Here is our target, a ketosteroid isomerase-like protein from Micrococcales: MSADLTATTLRYYAMVDAGDVDGVIDWFAPEATYWRPGYPPMVGREALREFYGGERVIEYGAHTVEDLLVDGDRVAVRGRFEGELKDGSTARLGFADFLRYDGDGRVVERRSYFDTPAV

And here is the 74-residue minibinder we start from: QEYTLIEYVAYMQALIRNFSPDDVDELRAIVEEYVADLSDEDQAEIEDFFDLMVKSLKRRAASSSSSKKKKSFQ

The site spans a target helix, with L10, R11, A14 and D17 along it, and the neighboring strands around Y60 to L68. The binder faces it with its first and third helices. All the structures you will meet are computed, and each verdict on binding is a prediction drawn from the modeled interface. Swaps are always in the binder, and each design is compared with the baseline, our best so far.

We begin with E45R and S63H in the third helix. E45 grazes target A7 and R11, and S63 grazes target E59 and Y60. Predicted affinity hardly moves. The binder shifts, R45 forms a salt bridge with target D4, and H63 rests against target E59 and Y60. These contacts don't explain why nothing is gained, and the baseline stays.

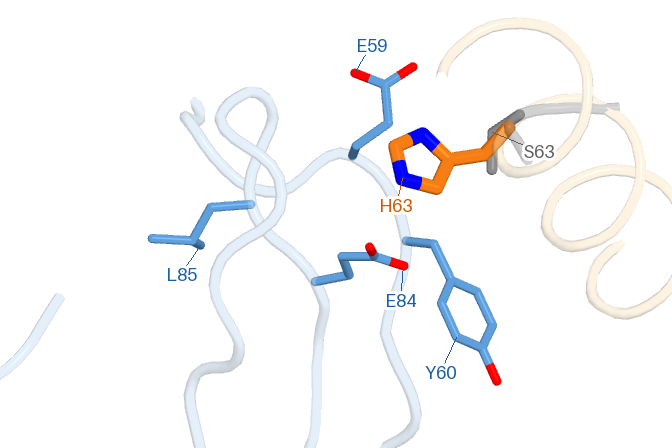
S63H near target E59 and Y60, with the old side chain gray, the new one orange and target residues blue. In every panel, a dashed line is a polar contact in that particular model; the description keeps to bonds found in a majority of the models.

Next come F49D and S56Q. F49 lies on target L10, R11 and A14, while S56 hydrogen-bonds to the backbone of target D17. This design is far less likely to bind, by the model, which finds no reliable placement for it. Burying a charged aspartate against a greasy patch is a plausible cause, though the glutamine may contribute.

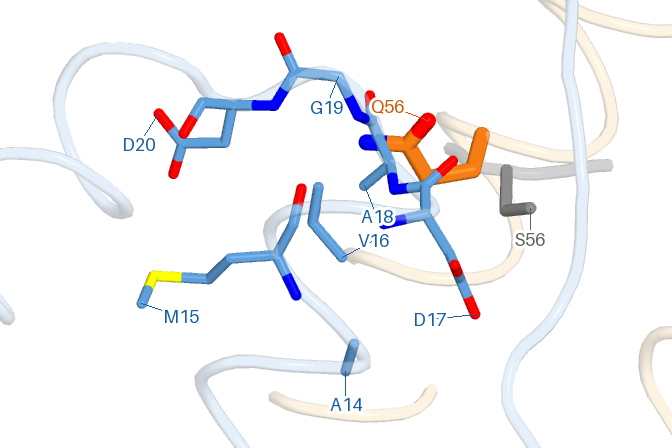
S56Q, overlaid on the baseline's pose, near target D17 and A18.

Over in the first helix, take L5F and Q13R. L5 touches target A7 and L10, and Q13 hydrogen-bonds to the backbone of target H63. Predicted affinity decreases sharply. We have no trustworthy complex to inspect, but either larger side chain might crowd the interface.

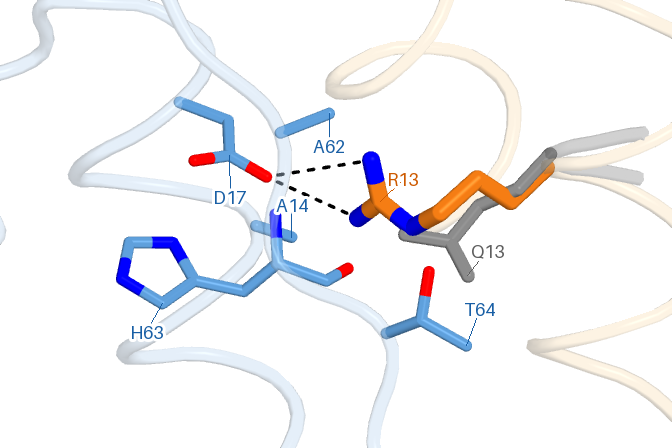
Q13R near target A62, H63 and T64.

Now Q13G removes that same glutamine side chain, and K55R replaces a lysine that brushes target A18 and D20. The pair is expected to reduce affinity greatly, and the binder's position becomes uncertain. Glycine cannot make the side-chain hydrogen bond and tends to weaken helices, so it is the likelier suspect.

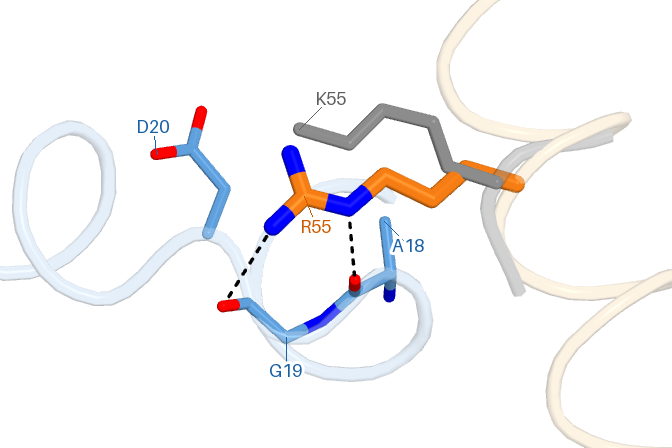
K55R near target A18, G19 and D20.

What about S56R with R59F? The serine bonds to target D17, and the arginine lies over target A18 and G19. Together the swaps are predicted to diminish binding. In a shifted pose, R56 contacts target D17, A18 and Y60, and F59 covers the same spot as the old arginine. Perhaps that packing fails to repay the lost hydrogen bond.

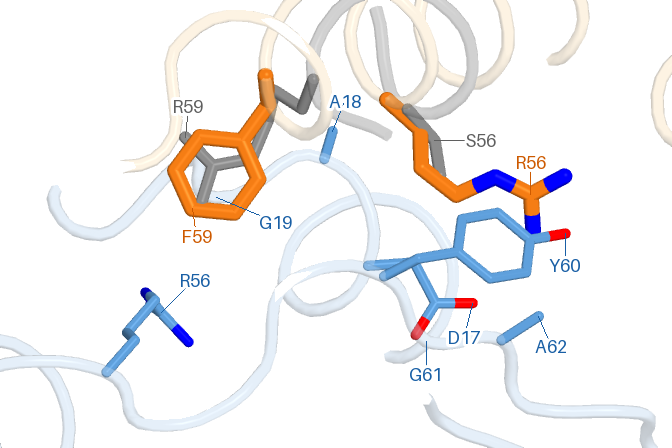
S56R and R59F near target D17, A18, G19 and Y60.

Then we try I6L, where isoleucine touches target L10 and L68, with R59A, which shortens the arginine over target A18 and G19. Predicted affinity is essentially unchanged. The pose moves, L6 meets target L10 and V65, and A59 has no lasting contact. Either the arginine matters little here, or the leucine offsets its loss.

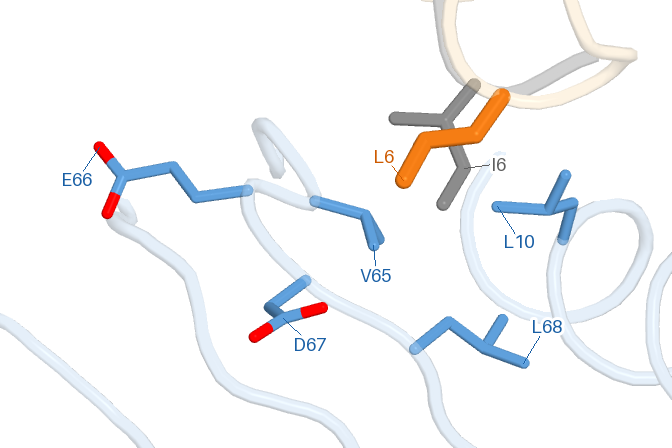
I6L near target L10, V65 and L68.

Consider L5R and L52F. These leucines sit against the target helix, L5 on A7 and L10, and L52 on A14 and M15. The model makes binding much less likely and cannot place the binder with confidence. A charge on a nonpolar patch could be responsible, as could a ring too large for the space.

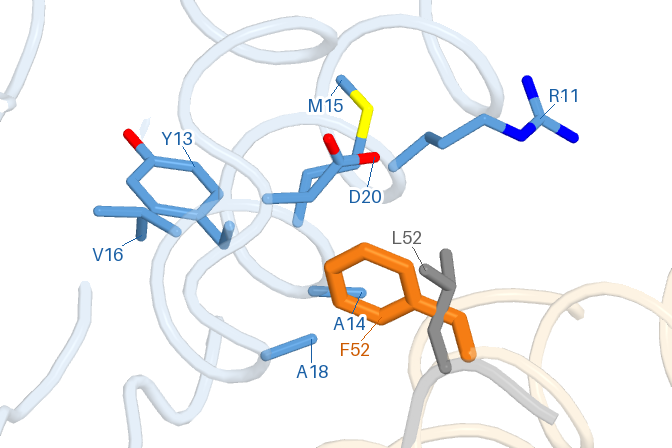
L52F, overlaid on the baseline's pose, near target A14 and M15.

I6L returns with F49L, so both swaps affect residues touching target L10. The design is about as likely to bind as before, by the model. After a shift, L6 again reaches target V65, while L49 retains only target R11. The ring at 49 seems dispensable, at least in this company. Our baseline is still the starting sequence.

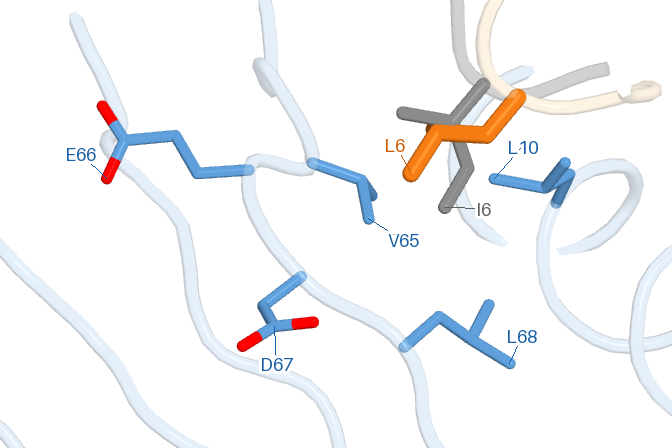
I6L beside target L10 and V65.

Now for A10Q and S56Y. The alanine has no regular partner, and the serine has its bond to target D17. Predicted affinity increases. The binder resettles, with Q10 hydrogen-bonded to the backbone of target V65 and Y56 lying across target D17, G61 and A62. Glutamine suits an exposed strand edge, and small target residues probably leave room for a flat ring. We can't divide the credit, and both swaps enter the baseline.

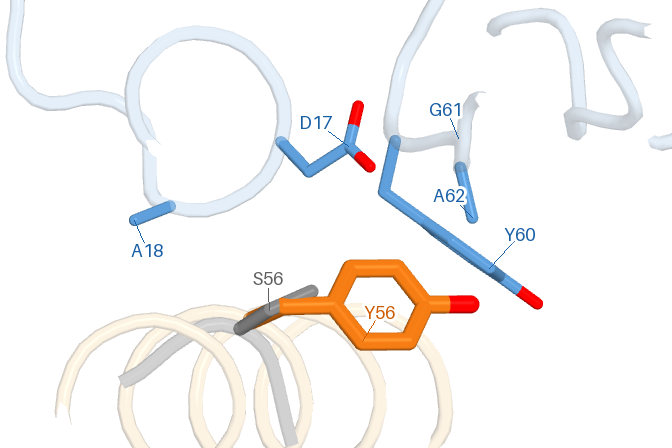
S56Y near target D17, G61 and A62.

On this background we test I6L with S67R. I6 now touches only target L10, and S67 has no consistent contact. The combination is expected to enhance affinity. The pose adjusts, L6 adds target V65, and R67 makes a salt bridge with target E84. Both nonpolar packing and charge pairing may help, so the baseline takes both swaps.

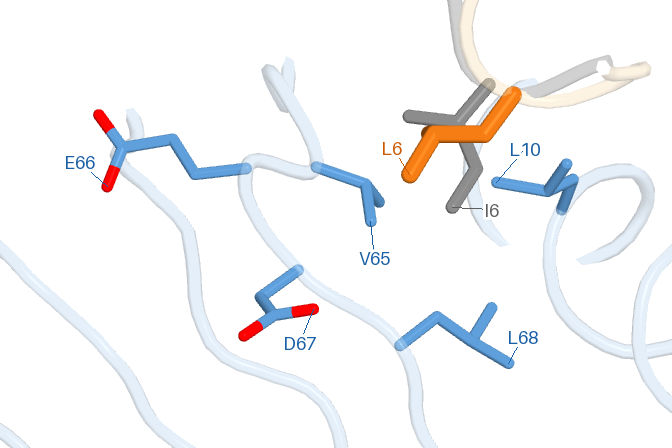
I6L with target L10, V65 and L68.

Suppose we go back with L6I and add K55F. L6 contacts target L10 and V65, and K55 rests on target A18. Binding becomes less likely, by the model. I6 loses target V65, while F55 reaches nothing beyond what lysine did. That fits a preference for leucine at 6, although the phenylalanine could share the blame.

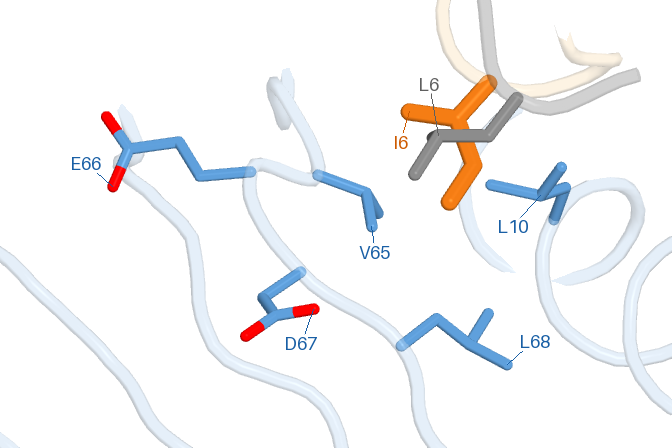
L6I near target L10 and V65.

Our next pair is F49R and K55Y, replacing the ring on target L10, R11 and A14 and the lysine on target A18. It is predicted to diminish binding severely, and no dependable pose emerges. Arginine would bring a positive charge beside target R11. Both charges tried at 49 have fared badly, though each came with another swap.

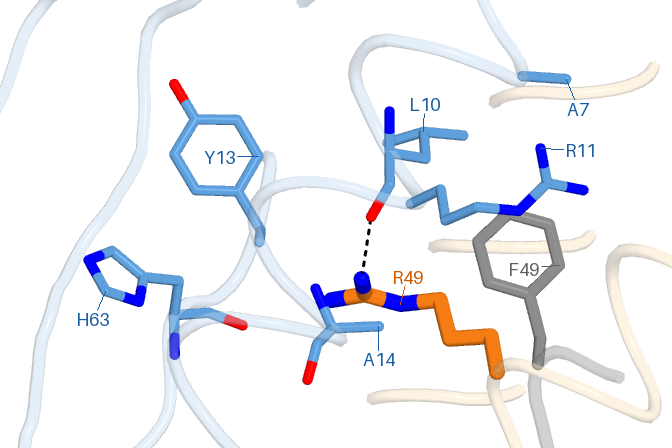
F49R near target L10, R11 and A14.

Staying at that ring, we try F49I along with L38A, which changes a loop residue with no sustained target contact. This design is more likely to bind, by the model. I49 holds target L10 and R11, and A38 stays clear. Binder V9 now reaches target L10, and binder Q10 adds a backbone bond to target E66, though binder Q13 trades its bond to target H63 for packing on T64. A smaller hydrophobic residue may let the first helix seat better, but an indirect loop effect is possible. Both swaps are carried forward.

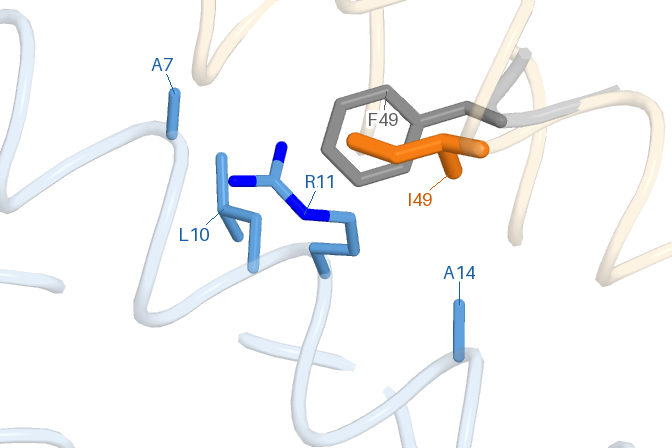
F49I near target L10, R11 and A14.

Here are Q10M and S63L. Q10 bonds to the backbone of target V65 and E66, while S63 bonds to target E59 and touches Y60. Predicted affinity decreases. M10 only skims the strand, and L63 packs against target E59 and Y60. Neither side chain can replace the hydrogen bonds, which probably explains the decline.

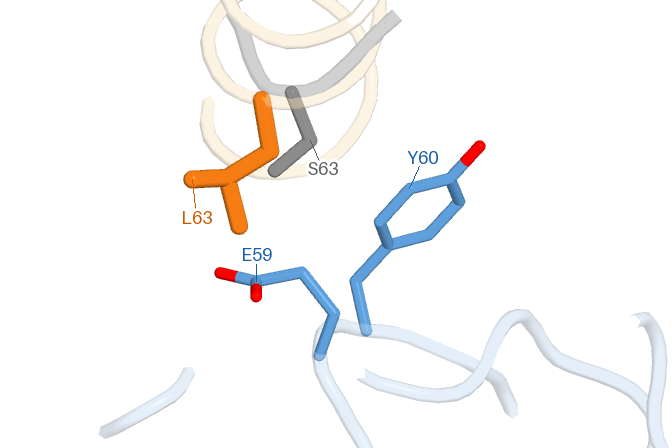
S63L near target E59 and Y60.

We can also pair Q10Y, at that strand-binding glutamine, with E45F. E45 now touches target A7 and forms a salt bridge with target R11. We expect these swaps to reduce affinity substantially. Y10 leans on target T64 without the backbone bonds, F45 keeps only target A7, and binder L6 and I49 lose target L10. The rings appear to sacrifice polar contacts and disturb the hydrophobic center.

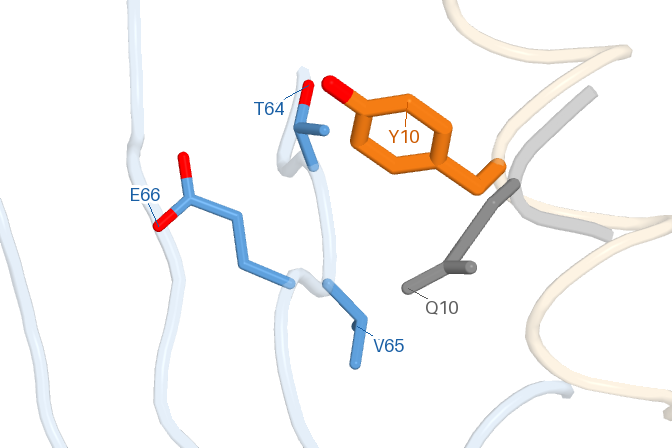
Q10Y near target T64, V65 and E66.

Take D22S, at a loop position without a stable partner, and R60K, where arginine lies on target Y60. Predicted affinity holds roughly steady. S22 remains out of contact, and K60 lies on the same ring, suggesting that either long side chain will do. We keep the baseline.

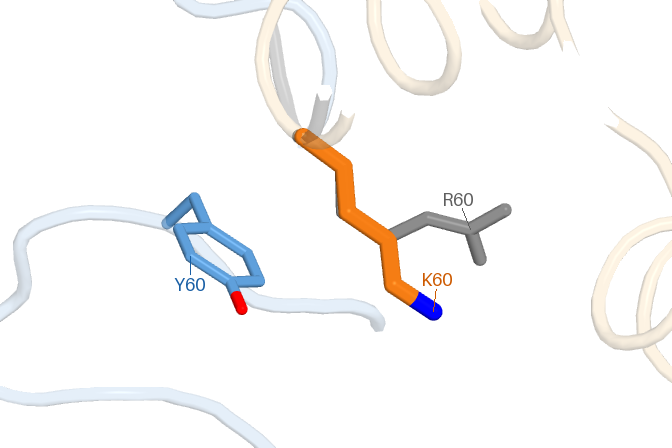
R60K beside target Y60.

Now L52A and R59S. L52 covers target R11, A14, M15 and A18, while R59 has come to hydrogen-bond with the backbone of target V16, D17 and E59. Predicted affinity decreases steeply. A52 keeps only target A14, and S59 scarcely reaches target A18. Both are probably too short. Shortening R59 was tolerated earlier, but that was before it made these bonds.

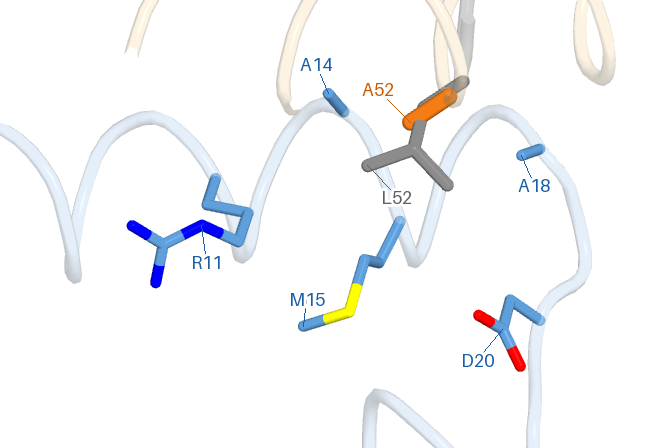
L52A near target R11, A14, M15 and A18.

The best design overall carries I6L, A10Q, L38A, F49I, S56Y and S67R. It has a confidently modeled interface and is far more likely to bind than the start, by the model.

Here is its sequence: QEYTLLEYVQYMQALIRNFSPDDVDELRAIVEEYVADASDEDQAEIEDIFDLMVKYLKRRAASSSSRKKKKSFQ

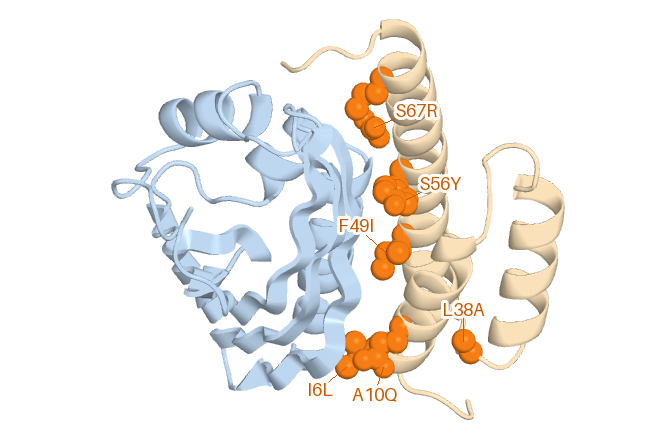
The final complex, with the target pale blue, the binder pale orange and side chains that differ from the start as orange spheres.

So what does this target want? Since swaps came in pairs, our assignments are inferences. The predictions favor a hydrophobic center, with binder L6 on target L10, V65 and L68, binder I49 on target L10 and R11, and binder L52 over target A14 and M15. They favor tyrosine at 56 across target G61 and A62.

Around that center, they favor polar side chains that reach the target's backbone: glutamines at 10 and 13 for the strand near V65, and arginine at 59 for V16, D17 and E59. Binder E45 pairs with target R11, binder S63 bonds to target E59, and position 60 accepts arginine or lysine. Binder R67 may help, though its salt bridge is not among the final model's contacts.

The predictions argue against charge at 5 or 49, against making 52 much larger or smaller, and against rings at 55. They also discourage giving up the hydrogen bonds at the rim for mere bulk.